# Designing a nanobody against a HicA-related toxin-antitoxin protein

The target is a HicA-related toxin-antitoxin protein from Hyphomicrobiales.

Target sequence: MPLPGEDAGAPVPMSSKRLEKMRTNPRNDWTIEDIVKVCRDLGMNCHRPSSGSHYTVSSGFLVGALTVPYKRPIKPVYIRQLVSLADAHVRASSGGAGE

Starting nanobody, numbered sequentially along the chain: EVQLVESGGGLVQPGGSLRLSCAASDYTSSNNDMGWYRQAPGKGREFVAAINRRGSTRYADSVKGRFTISRDNSKNTVYLQMNSLRAEDTAVYYCAAVRIVDGFKLYWGQGTQVTVSS

A model of the two together, with the target as the first chain:
């Protein structure tokens, strides 16, 4: 029997309000801390190497990873890529690699 | 468009080894993350391993220590060395590539069957 709280195909519980704001306005003044919070909300990995100017965002369910420069503000291209990665992560965590 | 062709699947006894290969066409191998997924009958595809363009690797917990992903950029080829195989590793294994510039668009191969049984 599935555990209580396991939801097959329920996209809303895996969403992040911050991610939705990033989706609608990727040009906002987003910071690396905003990205860290999105990763925490969704169960994605967000890792800063011991030295360097980049964070790595990845999913335990996906091949691809995103490398994001640390410098504020985060350029909109990286915000859009984060949204895409997060959407793929949520879809994959519910039972399949995306189509 | 990226085309991916897997090879190296087959039948193997528990505890045995196989090496899968994935050749990529129309592609500068140094510019993409590549990896492997697998799909057992009646289940969804699950992540197995990934390697980025710089050679950094990631693995699913279920295969860590047994599987090794590597790449040969001169041949546009990614390999999955699978050791200490178990019955639960039985699946179709799919090579995958990601084009990050298009929002993590995934490209898939046709799959290669791996069967672990006596």
């Amino acid at each position: 029997m599935p555990l209580p709280g396991e939801d097959a195909g329920a996209p809303v519980p895996m969403s992040s309000k911050r991610l939705e704001k990033m989706r609608t306005n990727p040009r906002n003044d987003w910071t690396i801390e905003d990205i860290v919070k999105v990763c925490r909300d969704l169960g994605m990995n967000c890792h800063r190497p011991s030295s360097g100017s980049h964070y790595t965002v990845s999913s335990g369910f996906l091949v691809g990873a995103l490398t994001v420069p640390y410098k504020r503000p985060i350029k909109p291209v990286y915000i859009r890529q984060l949204v895409s990665l997060a959407d793929a992560h949520v879809r994959a965590s519910s039972g399949g690699a995306g189509e | 468009e990226v085309q991916l062709v897997e090879s190296g699947g087959g039948l193997v006894q528990p505890g045995g080894s196989l090496r899968l290969s994935c050749a990529a066409s129309d592609y500068t191998s140094s510019n993409n993350d590549m990896g492997w997924y697998r799909q057992a009958p009646g289940k969804g595809r699950e992540f197995v391993a990934a390697i980025n363009r710089r050679g950094s690797t990631r693995y699913a917990d279920s295969v860590k220590g047994r599987f090794t992903i590597s790449r040969d950029n001169s041949k546009n080829t990614v390999y999955l060395q699978m050791n200490s195989l178990r019955a639960e590793d039985t699946a179709v294994y799919y090579c995958a590539a990601v084009r990050i510039v298009d929002g993590f668009k995934l490209y898939w191969g046709q799959g290669t069957q791996v069967t672990v049984s006596s």

Every structure and binding effect described here is a computational prediction, not a measurement.

## CDR1 and CDR2

Problem: The binder's Asn31, in CDR1, makes no steady contact with the target. Would the N31D mutant bind better or worse than the parent, the best design so far?

Solution: Neither; predicted binding is about the same. Asp31 finds no steady partner either, so the added charge probably has little to act on. The parent stays.

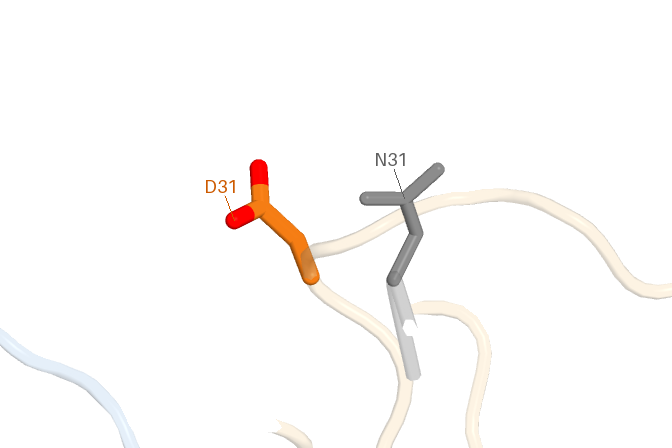
N31D, with no target residue near enough to draw; close-ups show the old side chain in gray, the new one in orange and target residues in blue. Throughout, dashed lines are the polar contacts of just the one model drawn; the discussion ignores those that don't recur across predictions.

Problem: The binder's Arg58, in CDR2, rests against the target's Ser58 and hydrogen-bonds to the backbone of target loop residues Ser59, Leu62 and Val63. Is R58F a gain, a loss or a wash?

Solution: A predicted loss, so the parent stays. The mutant cannot be placed reliably on the target. Arginine can donate hydrogen bonds to several backbone carbonyls at once, and a phenyl ring's inability to do so is the likely cost.

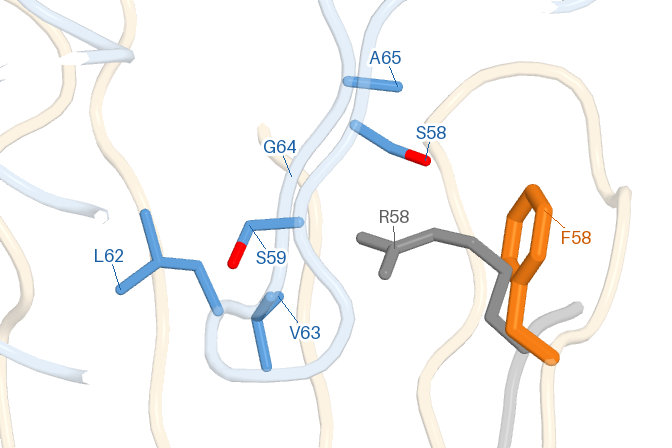
R58F beside the target's Ser58, Ser59, Leu62 and Val63.

Problem: The binder's Arg53, also in CDR2, has no lasting contact with the target. Is R53S harmful or helpful?

Solution: Helpful, according to the prediction, and this mutant becomes the parent. Ser53 makes no steady contact either, so contacts do not explain the gain. Removing a long, positive side chain may act indirectly, through loop shape or overall charge.

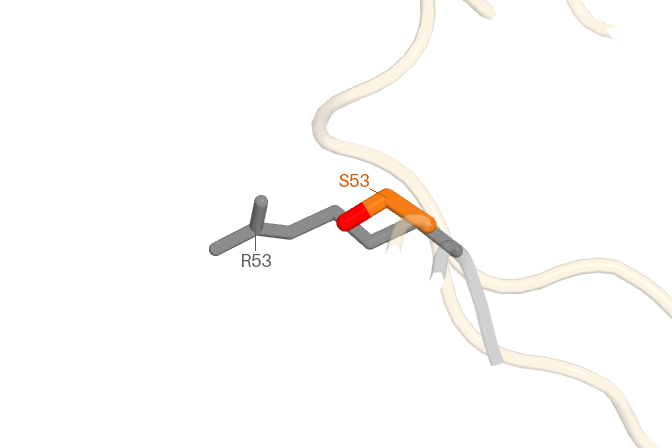
R53S, with no target residue within drawing range.

Problem: The binder's Asp33, in CDR1, lies against the target's Gly64 and hydrogen-bonds to the backbone of Ala65. Does D33L leave binding better or worse than the parent's?

Solution: Far worse, as modelled, and the mutation is dropped. No dependable binding arrangement emerges. Leucine is roughly the size of aspartate but cannot accept a hydrogen bond, so it would probably cover a polar backbone group without satisfying it.

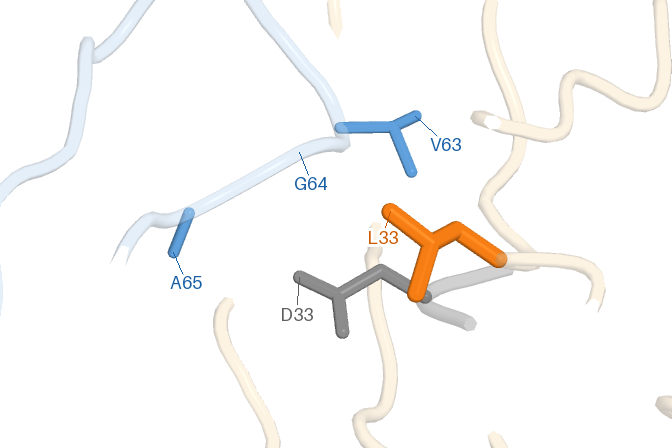
D33L laid onto the parent's pose, near the target's Val63, Gly64 and Ala65.

Problem: The binder's Arg58 still touches the target's Ser58 and bonds to the backbone of Ser59, Leu62 and Val63. If R58W were the only difference from the parent, would binding remain the same?

Solution: No, it is predicted to decrease, and arginine stays. Trp58 spreads over the target's Ser58, Val63, Gly64 and Ala65, but keeps only the hydrogen bond to the Leu62 backbone. Broader packing apparently cannot replace the other two bonds.

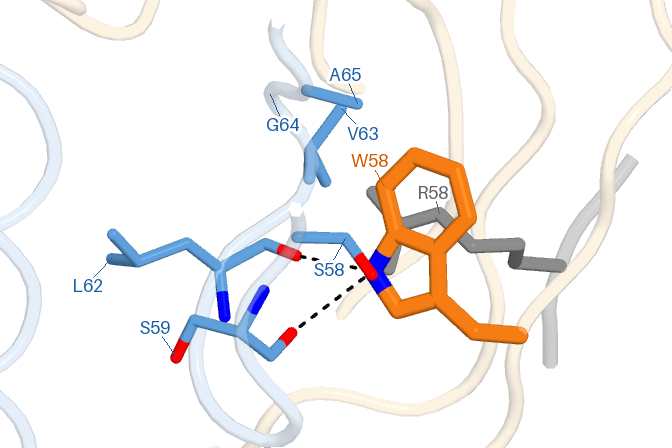
R58W with the target's Ser58, Ser59 and Leu62 through Ala65.

## CDR3 and the face toward the target's loop

Problem: In the current parent, Phe104 of CDR3 sits against the target's loop residue Gly64 and helix residues Ser84 and Leu85. Would you expect F104W to destabilise the complex?

Solution: Yes, the complex is predicted to be less stable, and the mutation is set aside. Its binding position becomes uncertain. Tryptophan's double ring may be the wrong size or shape for the space between loop and helix.

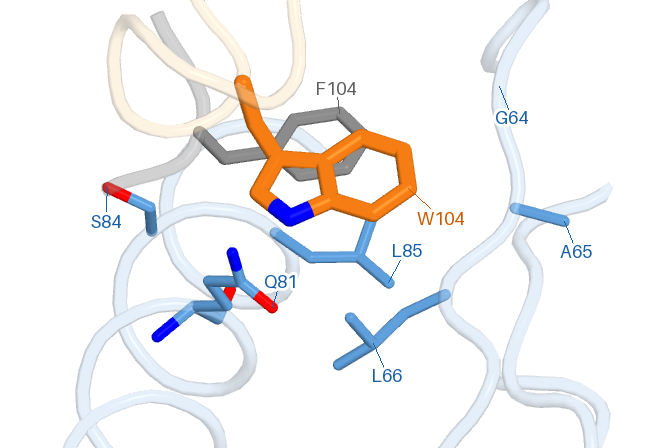
F104W among the target's Gly64, Ala65, Leu66, Gln81, Ser84 and Leu85.

Problem: Take the same binder residue, Phe104, against the target's Gly64, Ser84 and Leu85. Would the F104Y mutant bind better or worse than the parent?

Solution: Better, in the prediction, and F104Y joins R53S in the parent. Tyr104 contacts the target's Leu62, Ser84, Leu85 and Ala88. Its hydroxyl bonds to the Val63 backbone, and its own backbone bonds to Ser84. Elsewhere, the binder's Ile100 gains contact with the target's Gly64, while Arg58 loses its bond to Val63. Tyrosine probably succeeds by keeping the ring against the helix while adding a polar tip that reaches the loop.

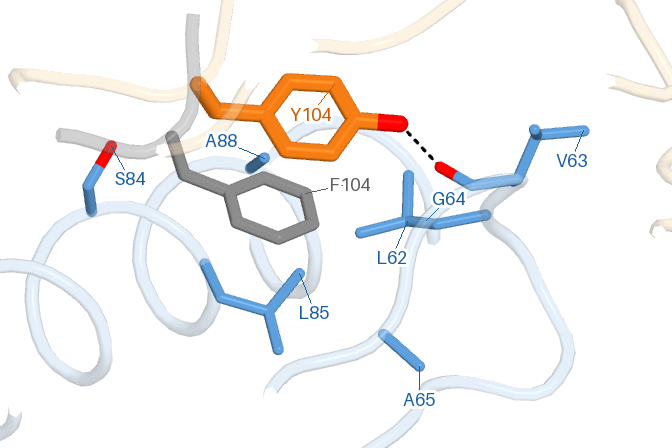
F104Y with the target's Leu62, Val63, Gly64, Ser84, Leu85 and Ala88.

Problem: The binder's Arg54, in CDR2, has no consistent partner on the target. Is reversing its charge with R54D a gain, a loss or a wash?

Solution: A predicted wash, so the parent is unchanged. Asp54 forms no steady contact either. Charge at this position seems to matter little, despite the gain from mutating its neighbour.

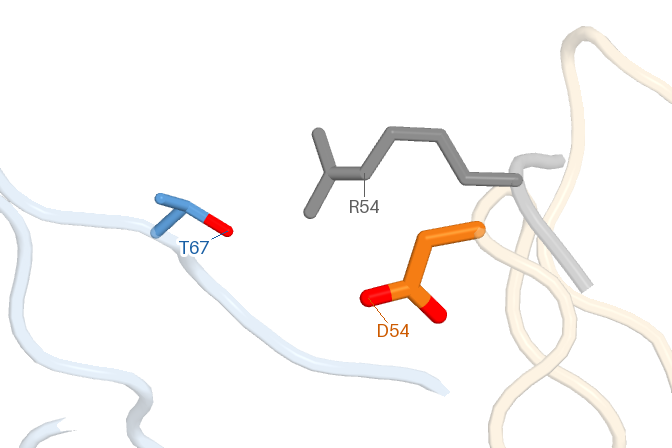
R54D near the target's Thr67.

Problem: The binder's Gly35, in CDR1, only grazes the target's Val63. Is G35W harmful or helpful?

Solution: Very harmful, by the prediction, and glycine stays. The mutant has no well-defined position on the target. Val63 already nestles among the binder's Tyr37, Phe47, Ala50 and Val98, and a side chain at position 35 probably intrudes on the room it needs.

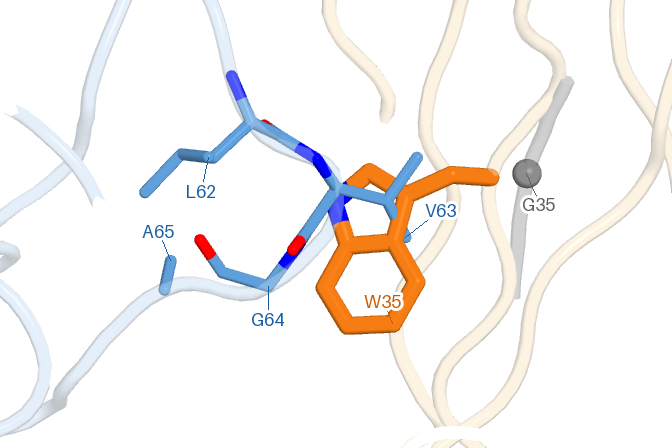
G35W laid onto the parent's pose, beside the target's Leu62 through Ala65.

Problem: The binder's Tyr104 touches the target's Leu62, Ser84, Leu85 and Ala88, with hydrogen bonds to Val63 and Ser84. Does Y104H leave binding better or worse than the parent's?

Solution: Far worse, as computed, and the mutation is discarded. No reliable complex is found. Histidine is aromatic and can hydrogen-bond, but its smaller, more polar ring likely suits the leucines poorly and falls short of the loop backbone.

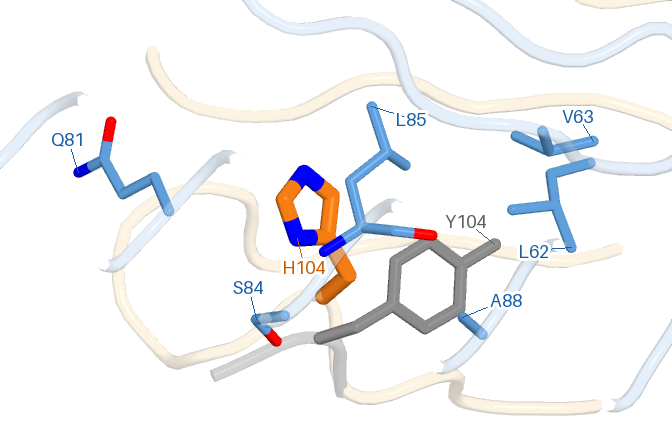
Y104H laid onto the parent's pose, with the target's Leu62, Val63, Gln81, Ser84, Leu85 and Ala88.

Problem: The binder's Tyr104 still spans the target's loop, at Leu62 and Val63, and its helix, at Ser84, Leu85 and Ala88. If Y104L were the only difference from the parent, would binding remain the same?

Solution: No, it is expected to decrease, so tyrosine stays. Leu104 touches only the target's Leu85 and loses both hydrogen bonds. The binder's Arg58 recovers its bond to the Val63 backbone, but that does not compensate. Hydrophobicity alone seems insufficient without the reach of a six-membered ring.

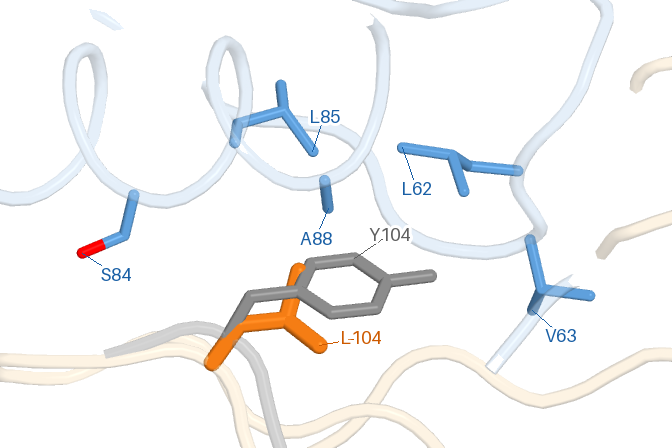
Y104L with the target's Leu62, Val63, Ser84, Leu85 and Ala88.

Problem: The binder's Asp33 meets the target's Gly64 and the backbone of Ala65. Would you expect D33S to destabilise the complex?

Solution: Yes, the modelled complex is much less stable, and aspartate is kept. Ser33 touches the target's Val63 but loses both original contacts, and the binder's Phe47 loses contact with the target's Gly60. Serine is polar, yet probably too short to make the bond to Ala65. Together with D33L, this suggests that both reach and a hydrogen-bond acceptor are needed.

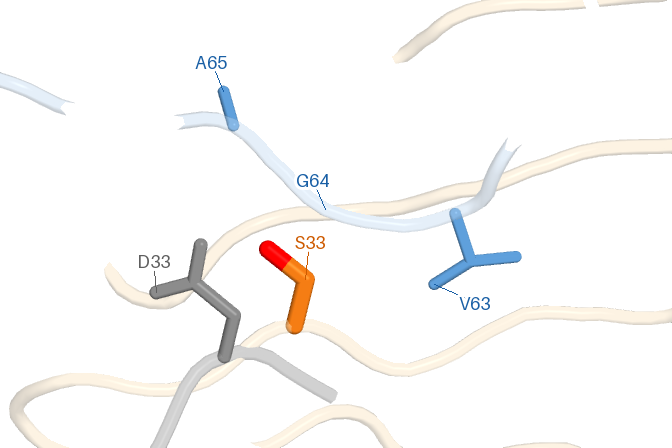
D33S beside the target's Val63, Gly64 and Ala65.

Problem: The binder's Leu106, in CDR3, makes no regular contact with the target. Would the L106E mutant bind better or worse than the parent?

Solution: Better, as predicted, and L106E is carried forward with R53S and F104Y. Glu106 merely brushes the target's Leu62 and Val63, but other binder contacts rearrange. Tyr104 now rests on the target's Gly64 and bonds to its backbone instead of Val63's. Arg58 regains its bond to Val63, while Ile100 loses contact with Gly64. The benefit may come from letting Tyr104 and Arg58 both bond to this stretch of backbone, though the light contacts of Glu106 do not show how.

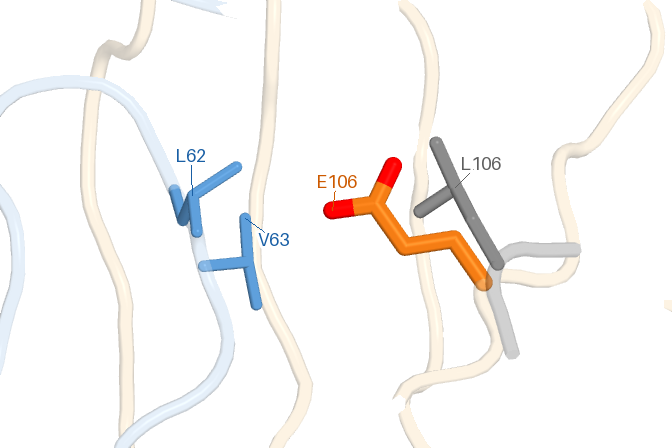
L106E near the target's Leu62 and Val63.

## Around the target's loop, strands and helix

Problem: The binder's Asn52, in CDR2, has no stable contact with the target. Is N52S a gain, a loss or a wash?

Solution: A wash in the prediction, and the parent stays. Ser52 is no more engaged, so exchanging one small polar side chain for another probably leaves the interface undisturbed.

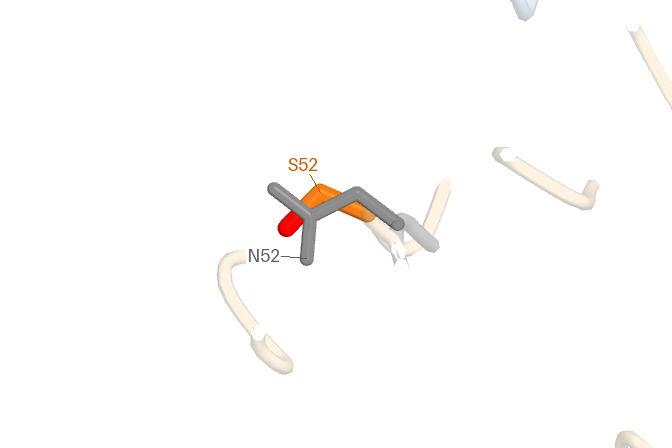
N52S, with no target residue close enough to show.

Problem: The binder's Ile100, in CDR3, now leans on the target's strand residue Leu66 and helix residue Gln81. Is I100N harmful or helpful?

Solution: Neither, as modelled, so isoleucine stays. Asn100 gives up Leu66 but still touches Gln81 and forms two hydrogen bonds with it, one through its own backbone and one to the glutamine's backbone. The polar gains may roughly offset the lost hydrophobic contact.

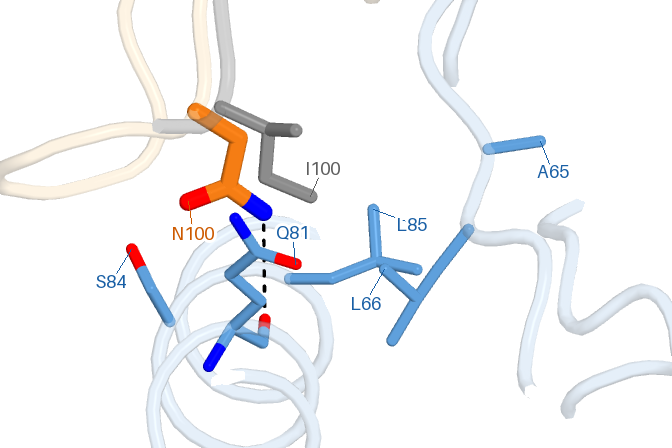
I100N with the target's Ala65, Leu66, Gln81, Ser84 and Leu85.

Problem: The binder's Arg58 contacts the target's Ser58 and has three backbone partners, Ser59, Leu62 and Val63. Does R58N leave binding better or worse than the parent's?

Solution: Worse, by the prediction, and the mutation is not kept. Asn58 only skims the target's Ser58 and Ser59, and all three bonds disappear. The binder's Ile100 also trades its contact with the target's Leu66 for a hydrogen bond from its own backbone to Gln81. Asparagine can donate hydrogen bonds but likely lacks the length. All three replacements point to arginine's combination of reach and multiple donors.

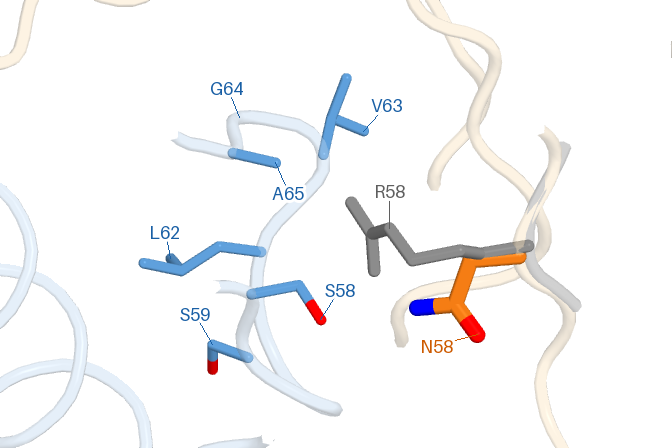
R58N beside the target's Ser58, Ser59, Leu62 and Val63.

Problem: The binder's Ile100 lies against the target's Leu66 and Gln81. If I100H were the only difference from the parent, would binding remain the same?

Solution: Yes, it is predicted to stay about the same, and the parent is retained. Like asparagine, His100 loses Leu66, touches Gln81 and makes the same two kinds of hydrogen bond to it. This site seems to accept either hydrophobic packing or polar bonding.

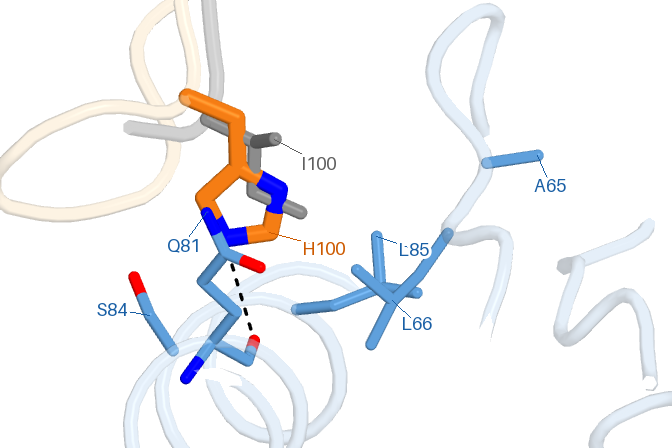
I100H with the target's Ala65, Leu66, Gln81, Ser84 and Leu85.

Problem: In the current parent, the binder's Arg54 makes glancing contact with the target's strand residue Thr67. Would you expect R54K to destabilise the complex?

Solution: No, predicted stability is about unchanged, and arginine stays. Lys54 has no steady target contact, so the touch on Thr67 probably contributes little. This agrees with the tolerance of aspartate here.

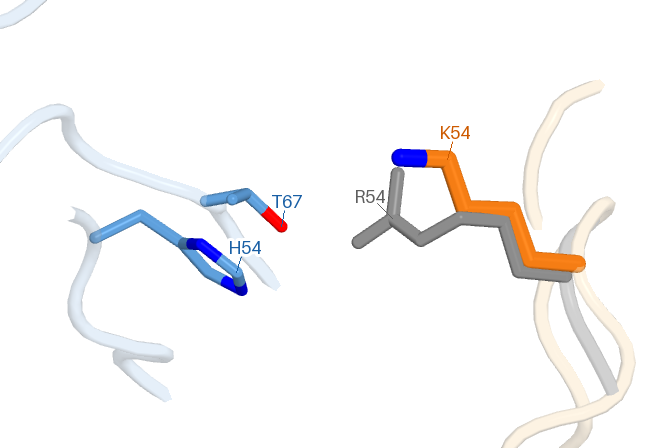
R54K near the target's His54 and Thr67.

Problem: The binder's Gly35 lies just within touching distance of the target's Val63. Would the G35S mutant bind better or worse than the parent?

Solution: Far worse, as computed, so glycine stays. Ser35 also only grazes Val63, but the binder shifts on the target. Its Tyr37 loses contact with Leu62 and its bond to the Val63 backbone, and its Phe47 loses Gly60. The binder's Tyr104 and Glu106 gain bonds to the Val63 backbone, and Glu106 packs against that residue, without making up the loss. Even a small side chain here appears to keep the target's loop from seating against the framework.

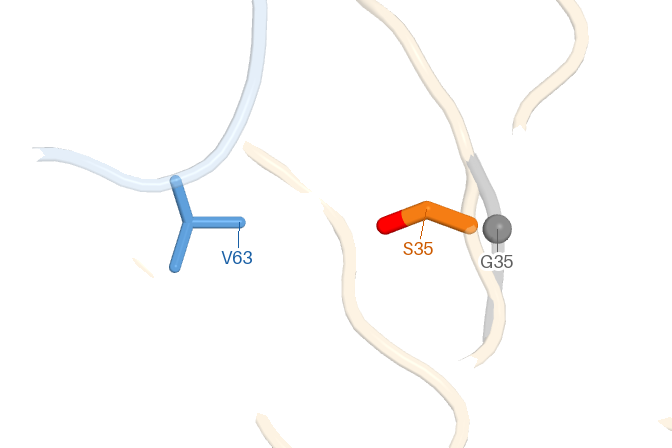
G35S beside the target's Val63, with the parent laid onto the mutant's pose.

## The whole interface

The best design carries R53S, F104Y and L106E. It is predicted to bind far better than the starting nanobody, with a confidently modelled interface.

Final sequence: EVQLVESGGGLVQPGGSLRLSCAASDYTSSNNDMGWYRQAPGKGREFVAAINSRGSTRYADSVKGRFTISRDNSKNTVYLQMNSLRAEDTAVYYCAAVRIVDGYKEYWGQGTQVTVSS

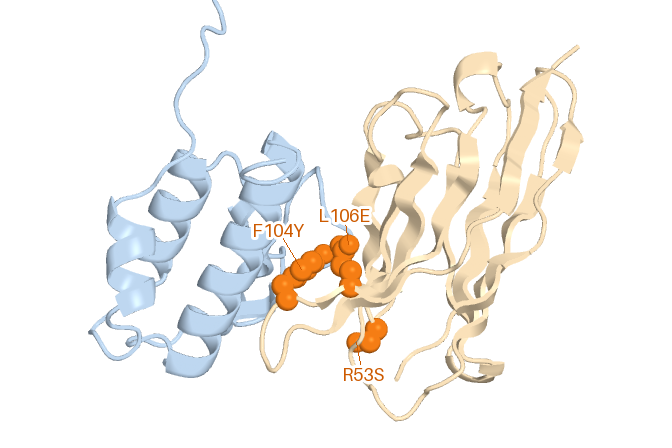
The final complex, with the target in pale blue, the binder in pale orange and the side chains that differ from the start as orange spheres.

The predictions favor a binder that cradles the target's loop from Ser59 to Ala65 and hydrogen-bonds to its backbone. The binder's Tyr37, Phe47, Ala50 and Val98 surround the target's Val63, with Phe47 also covering Gly60 through Leu62 and Tyr37 bonding to the Val63 backbone. These four were not mutated, so their importance is inferred from contacts. Beside them, position 35 is best left as glycine, since both a small and a large side chain are predicted to be very costly.

Three binder side chains appear to need particular chemistry. Asp33 supplies an acceptor that reaches the target's Ala65 backbone; avoid leucine and serine. Arg58 supplies long-reaching donors for the backbone of Ser59, Leu62 and Val63; avoid aromatic rings and the shorter asparagine. Tyr104 bridges the loop and the helix at Ser84, Leu85 and Ala88. Phenylalanine is the next choice there, while tryptophan, leucine and especially histidine are disfavored.

At the margins, the predictions favor Ser53 and Glu106 in the binder, probably for indirect reasons. Position 100 accepts isoleucine, asparagine or histidine against the target's Gln81, and positions 31, 52 and 54 tolerate the mutations tried. Above all, the predictions favor leaving room for the target's Val63 and keeping the hydrogen bonds to the backbone around it.